# Editing a minibinder against a putative metallo-beta-lactamase domain

The binder covers a largely hydrophobic patch of strands and adjoining loops on a putative metallo-beta-lactamase domain protein from Eurotiales. It is a 64-residue minibinder whose first strand pairs with a target strand, backbone to backbone. All structures and outcomes here are computed, and no affinity has been measured.

Target sequence: MPLETYFHIASETGLSSVTSLIIGTKEAVLFDPPFLIPDANDTVTWIKKTLMADHTLKAVFVTHHHPDHFFSANPILEAFPEASFFAAPYVLAGINREYDDKVNYWPSIFGRENIPLQPRKDPFEYTFFVLDGNPESPVHLLGPVQGDSVDHTIFWLPKERTLICGDTVYRPSPPDD

Starting binder: GKVIFAGRILELELISEEIDPDGNQVYRARLRDEDGRIVGRLTLIIRPDGTVRLIVSRDLRLRR

Predicted complex (target, then binder):
Amino acid sequence: MPLETYFHIASETGLSSVTSLIIGTKEAVLFDPPFLIPDANDTVTWIKKTLMADHTLKAVFVTHHHPDHFFSANPILEAFPEASFFAAPYVLAGINREYDDKVNYWPSIFGRENIPLQPRKDPFEYTFFVLDGNPESPVHLLGPVQGDSVDHTIFWLPKERTLICGDTVYRPSPPDD
Amino acid sequence: GKVIFAGRILELELISEEIDPDGNQVYRARLRDEDGRIVGRLTLIIRPDGTVRLIVSRDLRLRR
Repeated sequence: MPLETYFHIASETGLSSVTSLIIGTKEAVLFDPPFLIPDANDTVTWIKKTLMADHTLKAVFVTHHHPDHFFSANPILEAFPEASFFAAPYVLAGINREYDDKVNYWPSIFGRENIPLQPRKDPFEYTFFVLDGNPESPVHLLGPVQGDSVDHTIFWLPKERTLICGDTVYRPSPPDD
Repeated sequence: GKVIFAGRILELELISEEIDPDGNQVYRARLRDEDGRIVGRLTLIIRPDGTVRLIVSRDLRLRR
């Protein structure tokens, strides 16, 4: 049974970022929470409309440490407390290194109420996973791949032929080796 | 299939998948917009040690 992929696009103020949701027969995972709290609240509503009541949101993953792909994860994690927030060690390093500066900078532009204060973050140490009920639909966690001047995790679903790749093509890539 | 990047969603048309002589898993795809127009190409290389190379043609300057 292939995984189904759904998308939610944030407001223009939230930089029109794309949050992705993949849904199997029992479990779902979300990729790249939005930048601003109002967009995260809309995302929670969207997930609740899209998931059947007997599905579990298992995890939230992040491709890279730019704020429009993780910053307002907490409203989602509070609404779905069973979900874990995962990022690769190199993505977490970027988040941890830059979080306080970004949390202090962005409220001056977008307002304090739209910027979260405290993300929860867990590293992952595996290179693929399968969701319960979908043993033939692996999700590969590939990286680091440099894009938009930062290292990315990209997510490859070979059965679904779907790639979730963050901003790996937003700005010029490093020269090929 | 689909590629999701830079706030955009493109159709991924897989052209080939193969294992090259060095053991790398290589995927090659065309990327199409919603009108079916080819807007780029993508090569994904997964090496045996798990490291990855992503090569994308520059027709994909669709991000802001």

Each candidate edits the reference, meaning the best design so far, and is compared with it.

## 1. L54A

Is the L54A variant predicted to be a stronger binder? No, it comes out weaker. Binder Leu54, in strand 5, rests against target Val145, and with alanine there the binder cannot be placed reliably. Shortening the side chain probably removes useful hydrophobic contact.

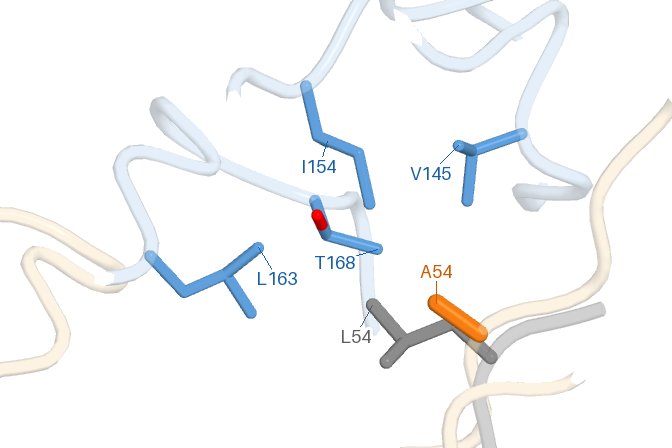
L54A is shown with the old side chain in gray, the new one in orange, and target Val145, Ile154, Leu163 and Thr168 in blue. Throughout, dashed lines are the polar contacts of just the one model drawn; the discussion ignores those that don't recur across predictions.

## 2. I46Y

Is binding gained or reduced with I46Y? The prediction is that it is reduced. Binder Ile46, in strand 4, lies against target Leu142. The candidate has no dependable modelled position, so we can only infer that tyrosine is too bulky or polar for this spot.

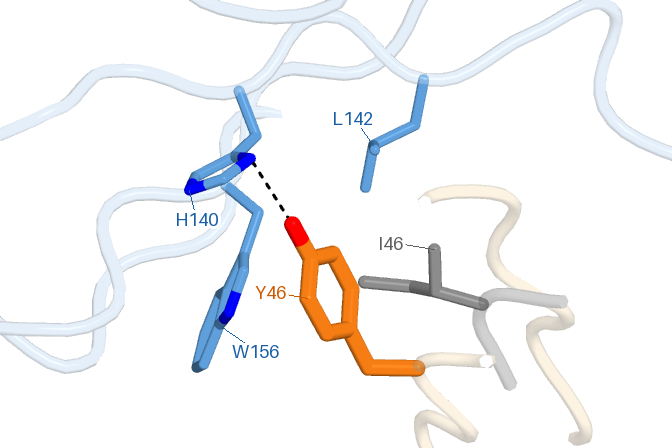
I46Y is shown with target His140, Leu142 and Trp156.

## 3. I9Y

What does I9Y do to predicted affinity? It leaves it about unchanged, so the reference stays. Either side chain reaches from binder strand 2 to target Phe7. Binder Phe5 loses contact with target Cys165, and binder Ala6 its backbone hydrogen bond to target Gly166, at no evident net cost.

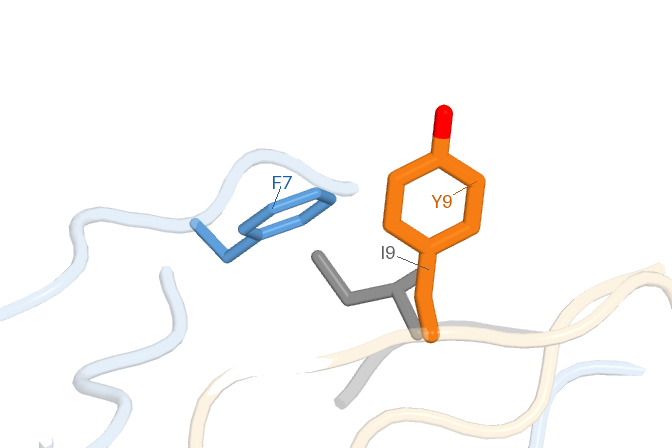
I9Y is shown beside target Phe7.

## 4. I4L and V52I

Do I4L and V52I together weaken or strengthen the modelled association? They weaken it. In the reference, binder Ile4 (strand 1) nestles among target Phe7, Val18 and Ile164, while binder Val52 (strand 5) meets target Leu142 and Val145. No convincing complex emerges for the candidate. Both edits stay hydrophobic, suggesting that shape matters, though either could be responsible.

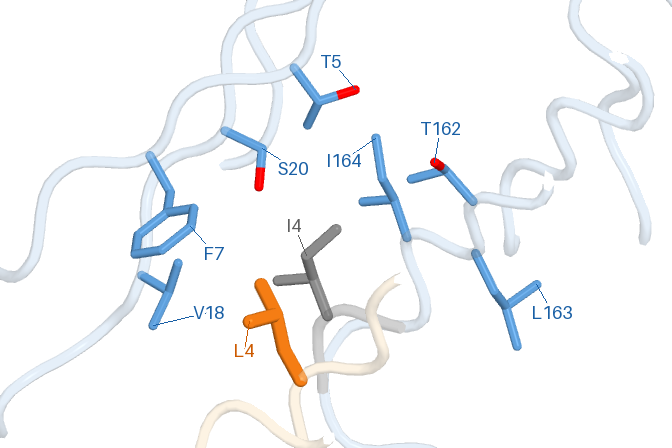
I4L is shown among target residues including Phe7, Val18 and Ile164.

## 5. R47Y

Is the R47Y variant expected to bind more strongly? Yes, far more strongly, and it becomes the reference. Binder Arg47, in strand 4, has no lasting target contact, and tyrosine only grazes target Gln146. Nearby, however, binder Gly50 gains a backbone hydrogen bond with target Gly143, and binder Thr51 settles against target Gly143 and Pro144. The benefit may be indirect, through better seating of strand 5.

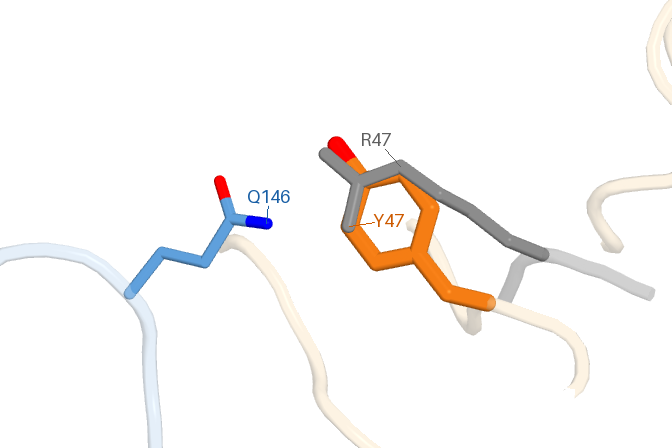
R47Y is shown beside target Gln146.

## 6. L44W

Is predicted binding gained or reduced with L44W? It is gained, and the edit carries forward. Binder Leu44, in strand 4, touches target Trp156, whereas tryptophan reaches target Leu163 as well. Its broad ring plausibly covers this hydrophobic patch well enough to outweigh contacts lost by binder Leu42, Thr51 and Leu54.

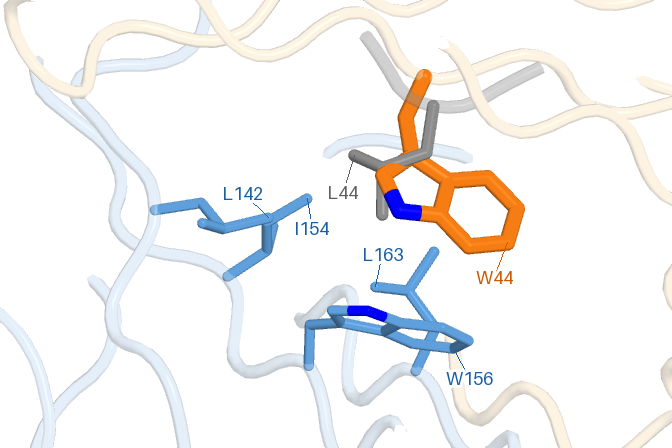
L44W is shown with target Leu142, Ile154, Trp156 and Leu163.

## 7. V52A

What does V52A do to computed affinity? It lowers it sharply. Binder Val52 now sits against target Leu142, Val145 and Ile154, with backbone hydrogen bonds to target Pro144 and Gln146. Alanine keeps only the Leu142 contact and the Gln146 bond. Valine appears to anchor strand 5, and new contacts from the binder's tail do not compensate.

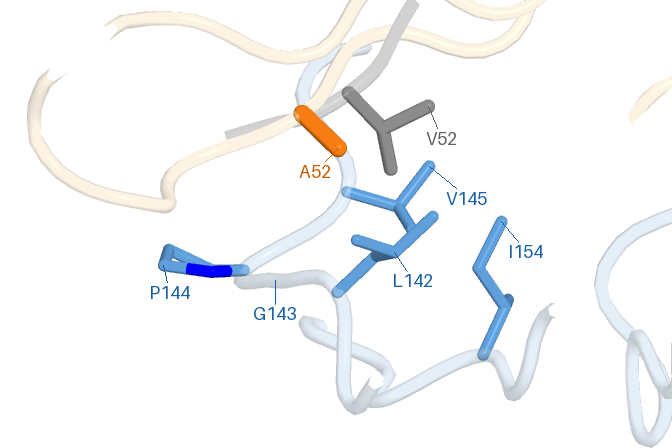
V52A is shown with target residues including Leu142, Val145 and Ile154.

## 8. K2D and L60F

Do K2D and L60F weaken or strengthen the predicted association? They weaken it greatly. Binder Lys2, in strand 1, lies along target Phe7 and hydrogen-bonds to the backbone of target Thr5. The shorter aspartate loses both interactions but keeps the strand pairing. In the binder's tail, Phe60 retains leucine's contact with target Val169 and adds target Arg171. The losses suggest K2D is the culprit, but neither edit is tested alone.

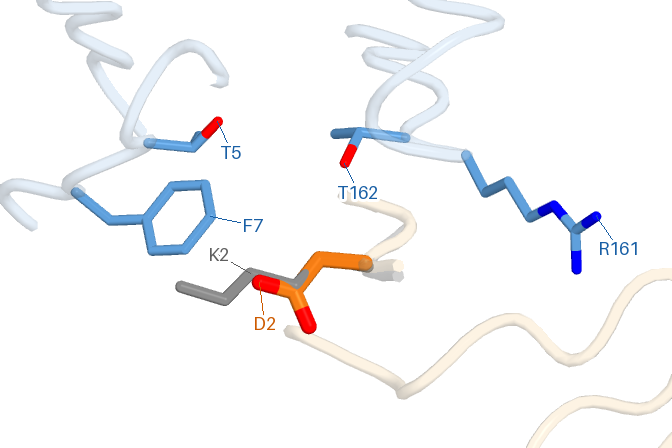
K2D is shown with target Thr5, Phe7, Arg161 and Thr162.

## 9. R8D and L54M

Do R8D and L54M make a stronger binder? Yes, it is predicted to be stronger, and both edits join the reference. In binder strand 2, Arg8 only brushes target Arg171, whereas Asp8 forms a salt bridge with it. Binder Met54 keeps leucine's contact with target Val145 and extends to target Ile154, Thr168 and Val169. Charge pairing, fuller packing or both could explain the gain.

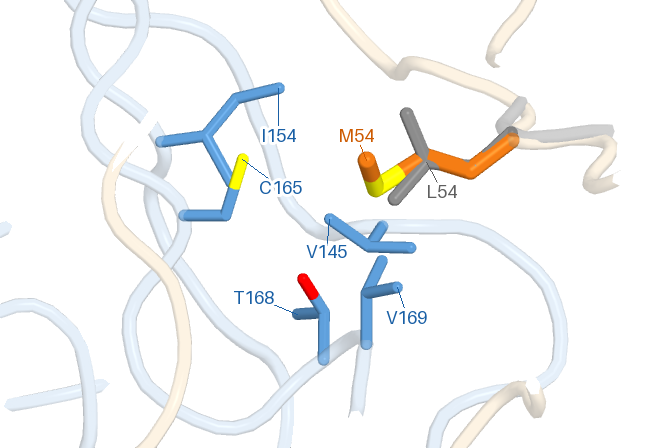
L54M is shown with target Val145, Ile154, Cys165, Thr168 and Val169.

## 10. R61W

Is modelled binding gained or reduced with R61W? It is reduced. Arg61, in the binder's tail, lies against target Tyr170 and Pro172 and shares a backbone hydrogen bond with that tyrosine. Tryptophan merely skims the proline, so its rigid bulk may dislodge this part of the tail.

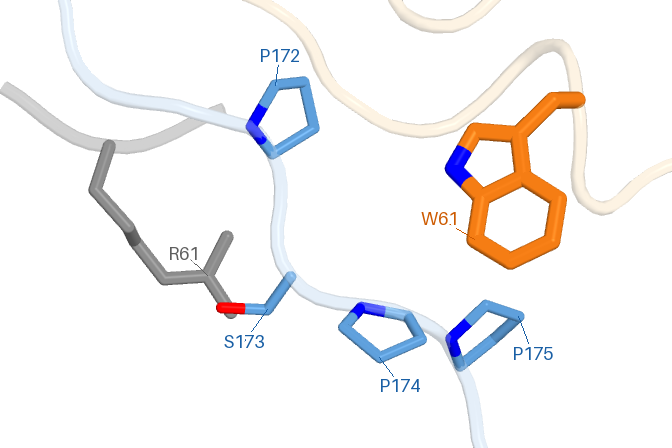
R61W is shown near target Pro172, Ser173, Pro174 and Pro175, with the old binder laid onto the new pose.

## 11. D8R and Y47R

What do D8R and Y47R do to expected affinity? They lower it greatly. Binder Arg8 replaces the salt bridge to target Arg171 with a close approach of like charges. Binder Arg47 hydrogen-bonds to target Gln146, where tyrosine had rested, while binder Thr51 loses its own bond to that glutamine. Repulsion probably hurts, but this candidate also undoes the large gain of R47Y, so position 8's share remains unknown.

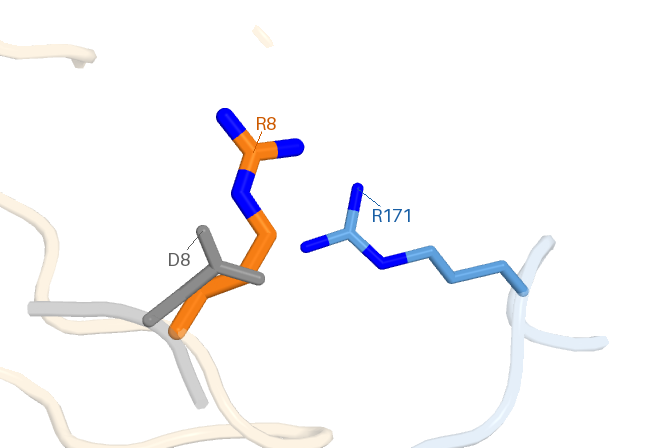
D8R is shown beside target Arg171.

## 12. L14Q and P48I

Do L14Q and P48I weaken or strengthen the computed association? They weaken it. Binder Leu14, in strand 2, leans on target Arg161, a contact glutamine does not sustain. Binder position 48 makes no steady target contact either way, though proline may help shape its loop. The two effects cannot be separated.

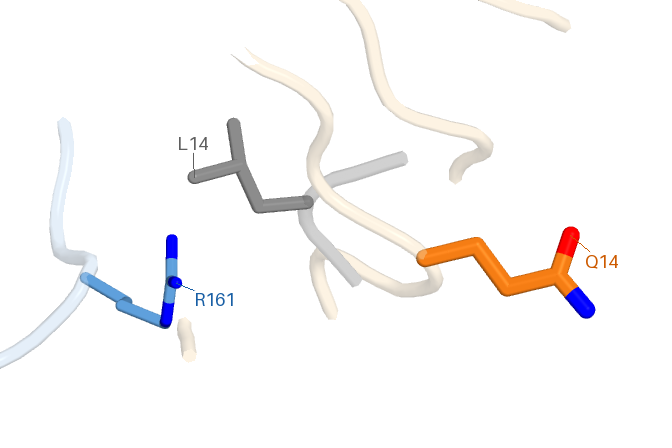
L14Q is shown beside target Arg161.

## 13. L10A and L60T

Is the variant with L10A and L60T a stronger binder? No, it is predicted to be far weaker. Binder Leu10, in strand 2, scarcely reaches target Arg171, while binder Leu60 covers target Val169 and Arg171. The candidate's placement is uncertain. Removing hydrophobic bulk could harm the interface, the binder's own fold or both.

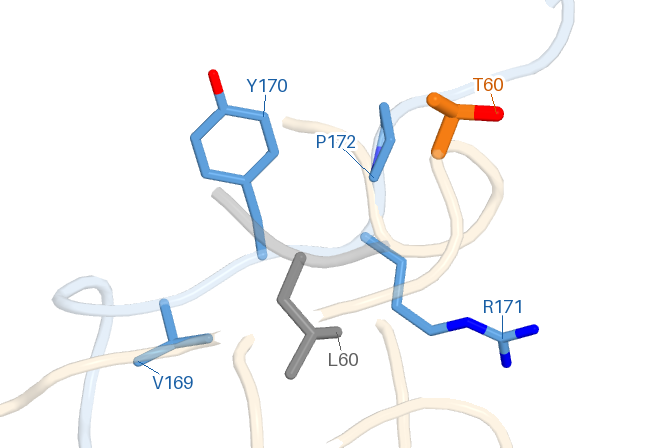
L60T is shown near target Val169, Tyr170, Arg171 and Pro172, with the variant laid onto the earlier design's pose.

## 14. R61E

Is predicted binding gained or reduced with R61E? Neither; it is about the same, and the reference keeps arginine. Binder Glu61 preserves the contacts with target Tyr170 and Pro172, including the backbone bond, and adds a hydrogen bond to the tyrosine. Taken with R61W, this suggests that a flexible side chain matters more here than the sign of its charge.

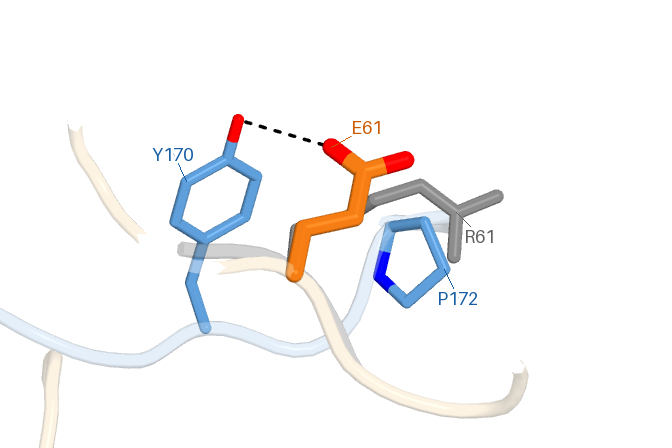
R61E is shown with target Tyr170 and Pro172.

## 15. G1D

What does G1D do to modelled affinity? It lowers it. Gly1, opening binder strand 1, has only glancing contact with target Glu160, Arg161 and Thr162. Aspartate gains a backbone hydrogen bond with target Glu160, while binder Lys2 loses one to target Thr162. Bringing two acidic residues together may add to the cost.

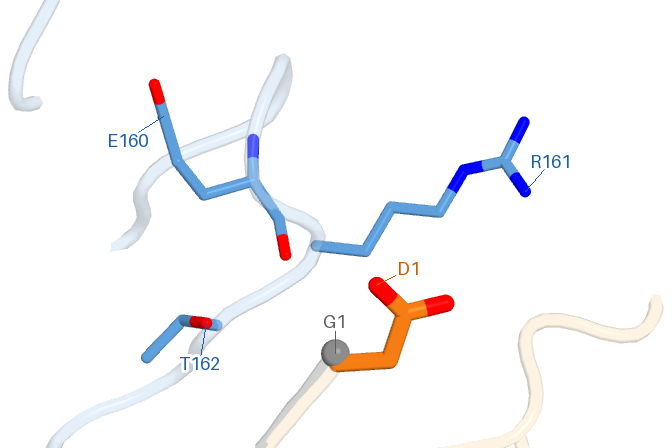
G1D is shown with target Glu160, Arg161 and Thr162.

## 16. F5A

Does F5A weaken or strengthen the predicted association? It does neither appreciably, and the reference stands. Binder Phe5, in strand 1, touches target Val169, Tyr170 and Arg171, while alanine reaches only the valine. Binder Ala6 gains contact with target Asp167 and a backbone bond with target Val169, which may offset the missing ring.

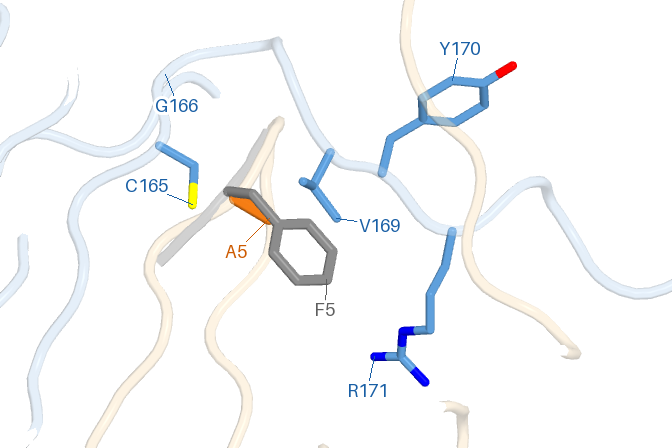
F5A is shown with target residues including Val169, Tyr170 and Arg171.

## 17. I4R

Is the I4R variant expected to be a stronger binder? No, a far weaker one. Binder Ile4 fits among target Phe7, Val18 and Ile164 while its backbone pairs with target Leu163 and Cys165. Arginine yields no trustworthy complex, probably because a long, charged side chain suits this nonpolar site poorly.

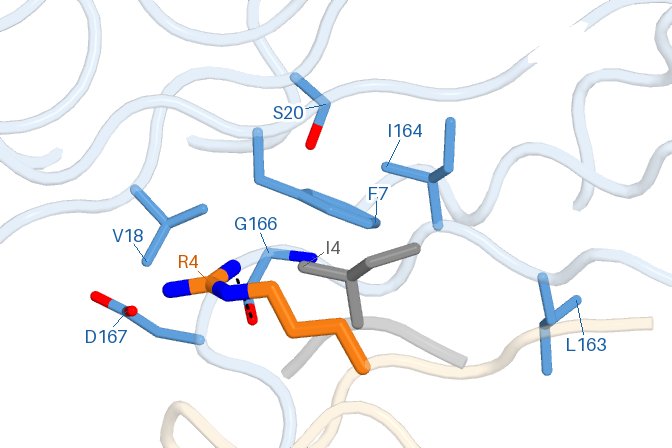
I4R is shown among target residues including Phe7, Val18 and Ile164.

## What this target wants from a binder

The best design is candidate 9, which carries R8D, L44W, R47Y and L54M. It is predicted to bind far better than the start, with a confidently modelled interface.

Final binder: GKVIFAGDILELELISEEIDPDGNQVYRARLRDEDGRIVGRLTWIIYPDGTVRMIVSRDLRLRR

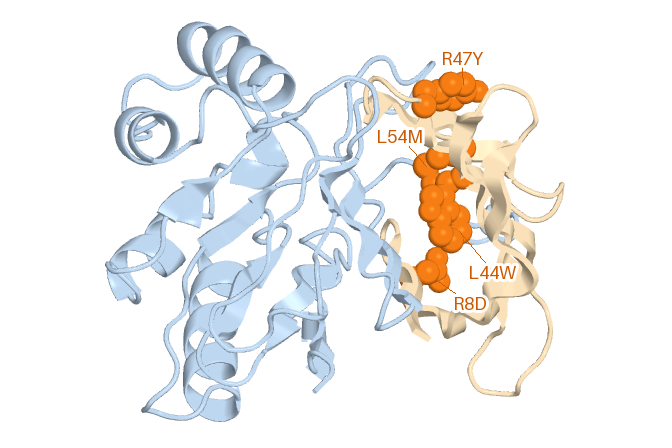
The final complex shows the target in pale blue and the binder in pale orange, with side chains that differ from the start as orange spheres.

The predictions favor a binder that pairs its backbone with the target through strands 1 and 5, anchored by branched hydrophobic side chains at binder Ile4, Ile46 and Val52. They also favor aromatics at binder positions 44 and 47: tryptophan over target Trp156 and Leu163, and tyrosine beside target Gln146. A long hydrophobic binder Met54 and an acidic binder Asp8 facing target Arg171 are supported as a pair. Keeping binder Lys2, Leu14 and Leu60 looks prudent, though that evidence also comes from paired edits.

On the binder, the predictions disfavor arginine at 4, alanine at 52 or 54, tyrosine at 46, tryptophan at 61 and aspartate at 1. They leave more freedom for alanine at 5, tyrosine at 9 or glutamate at 61.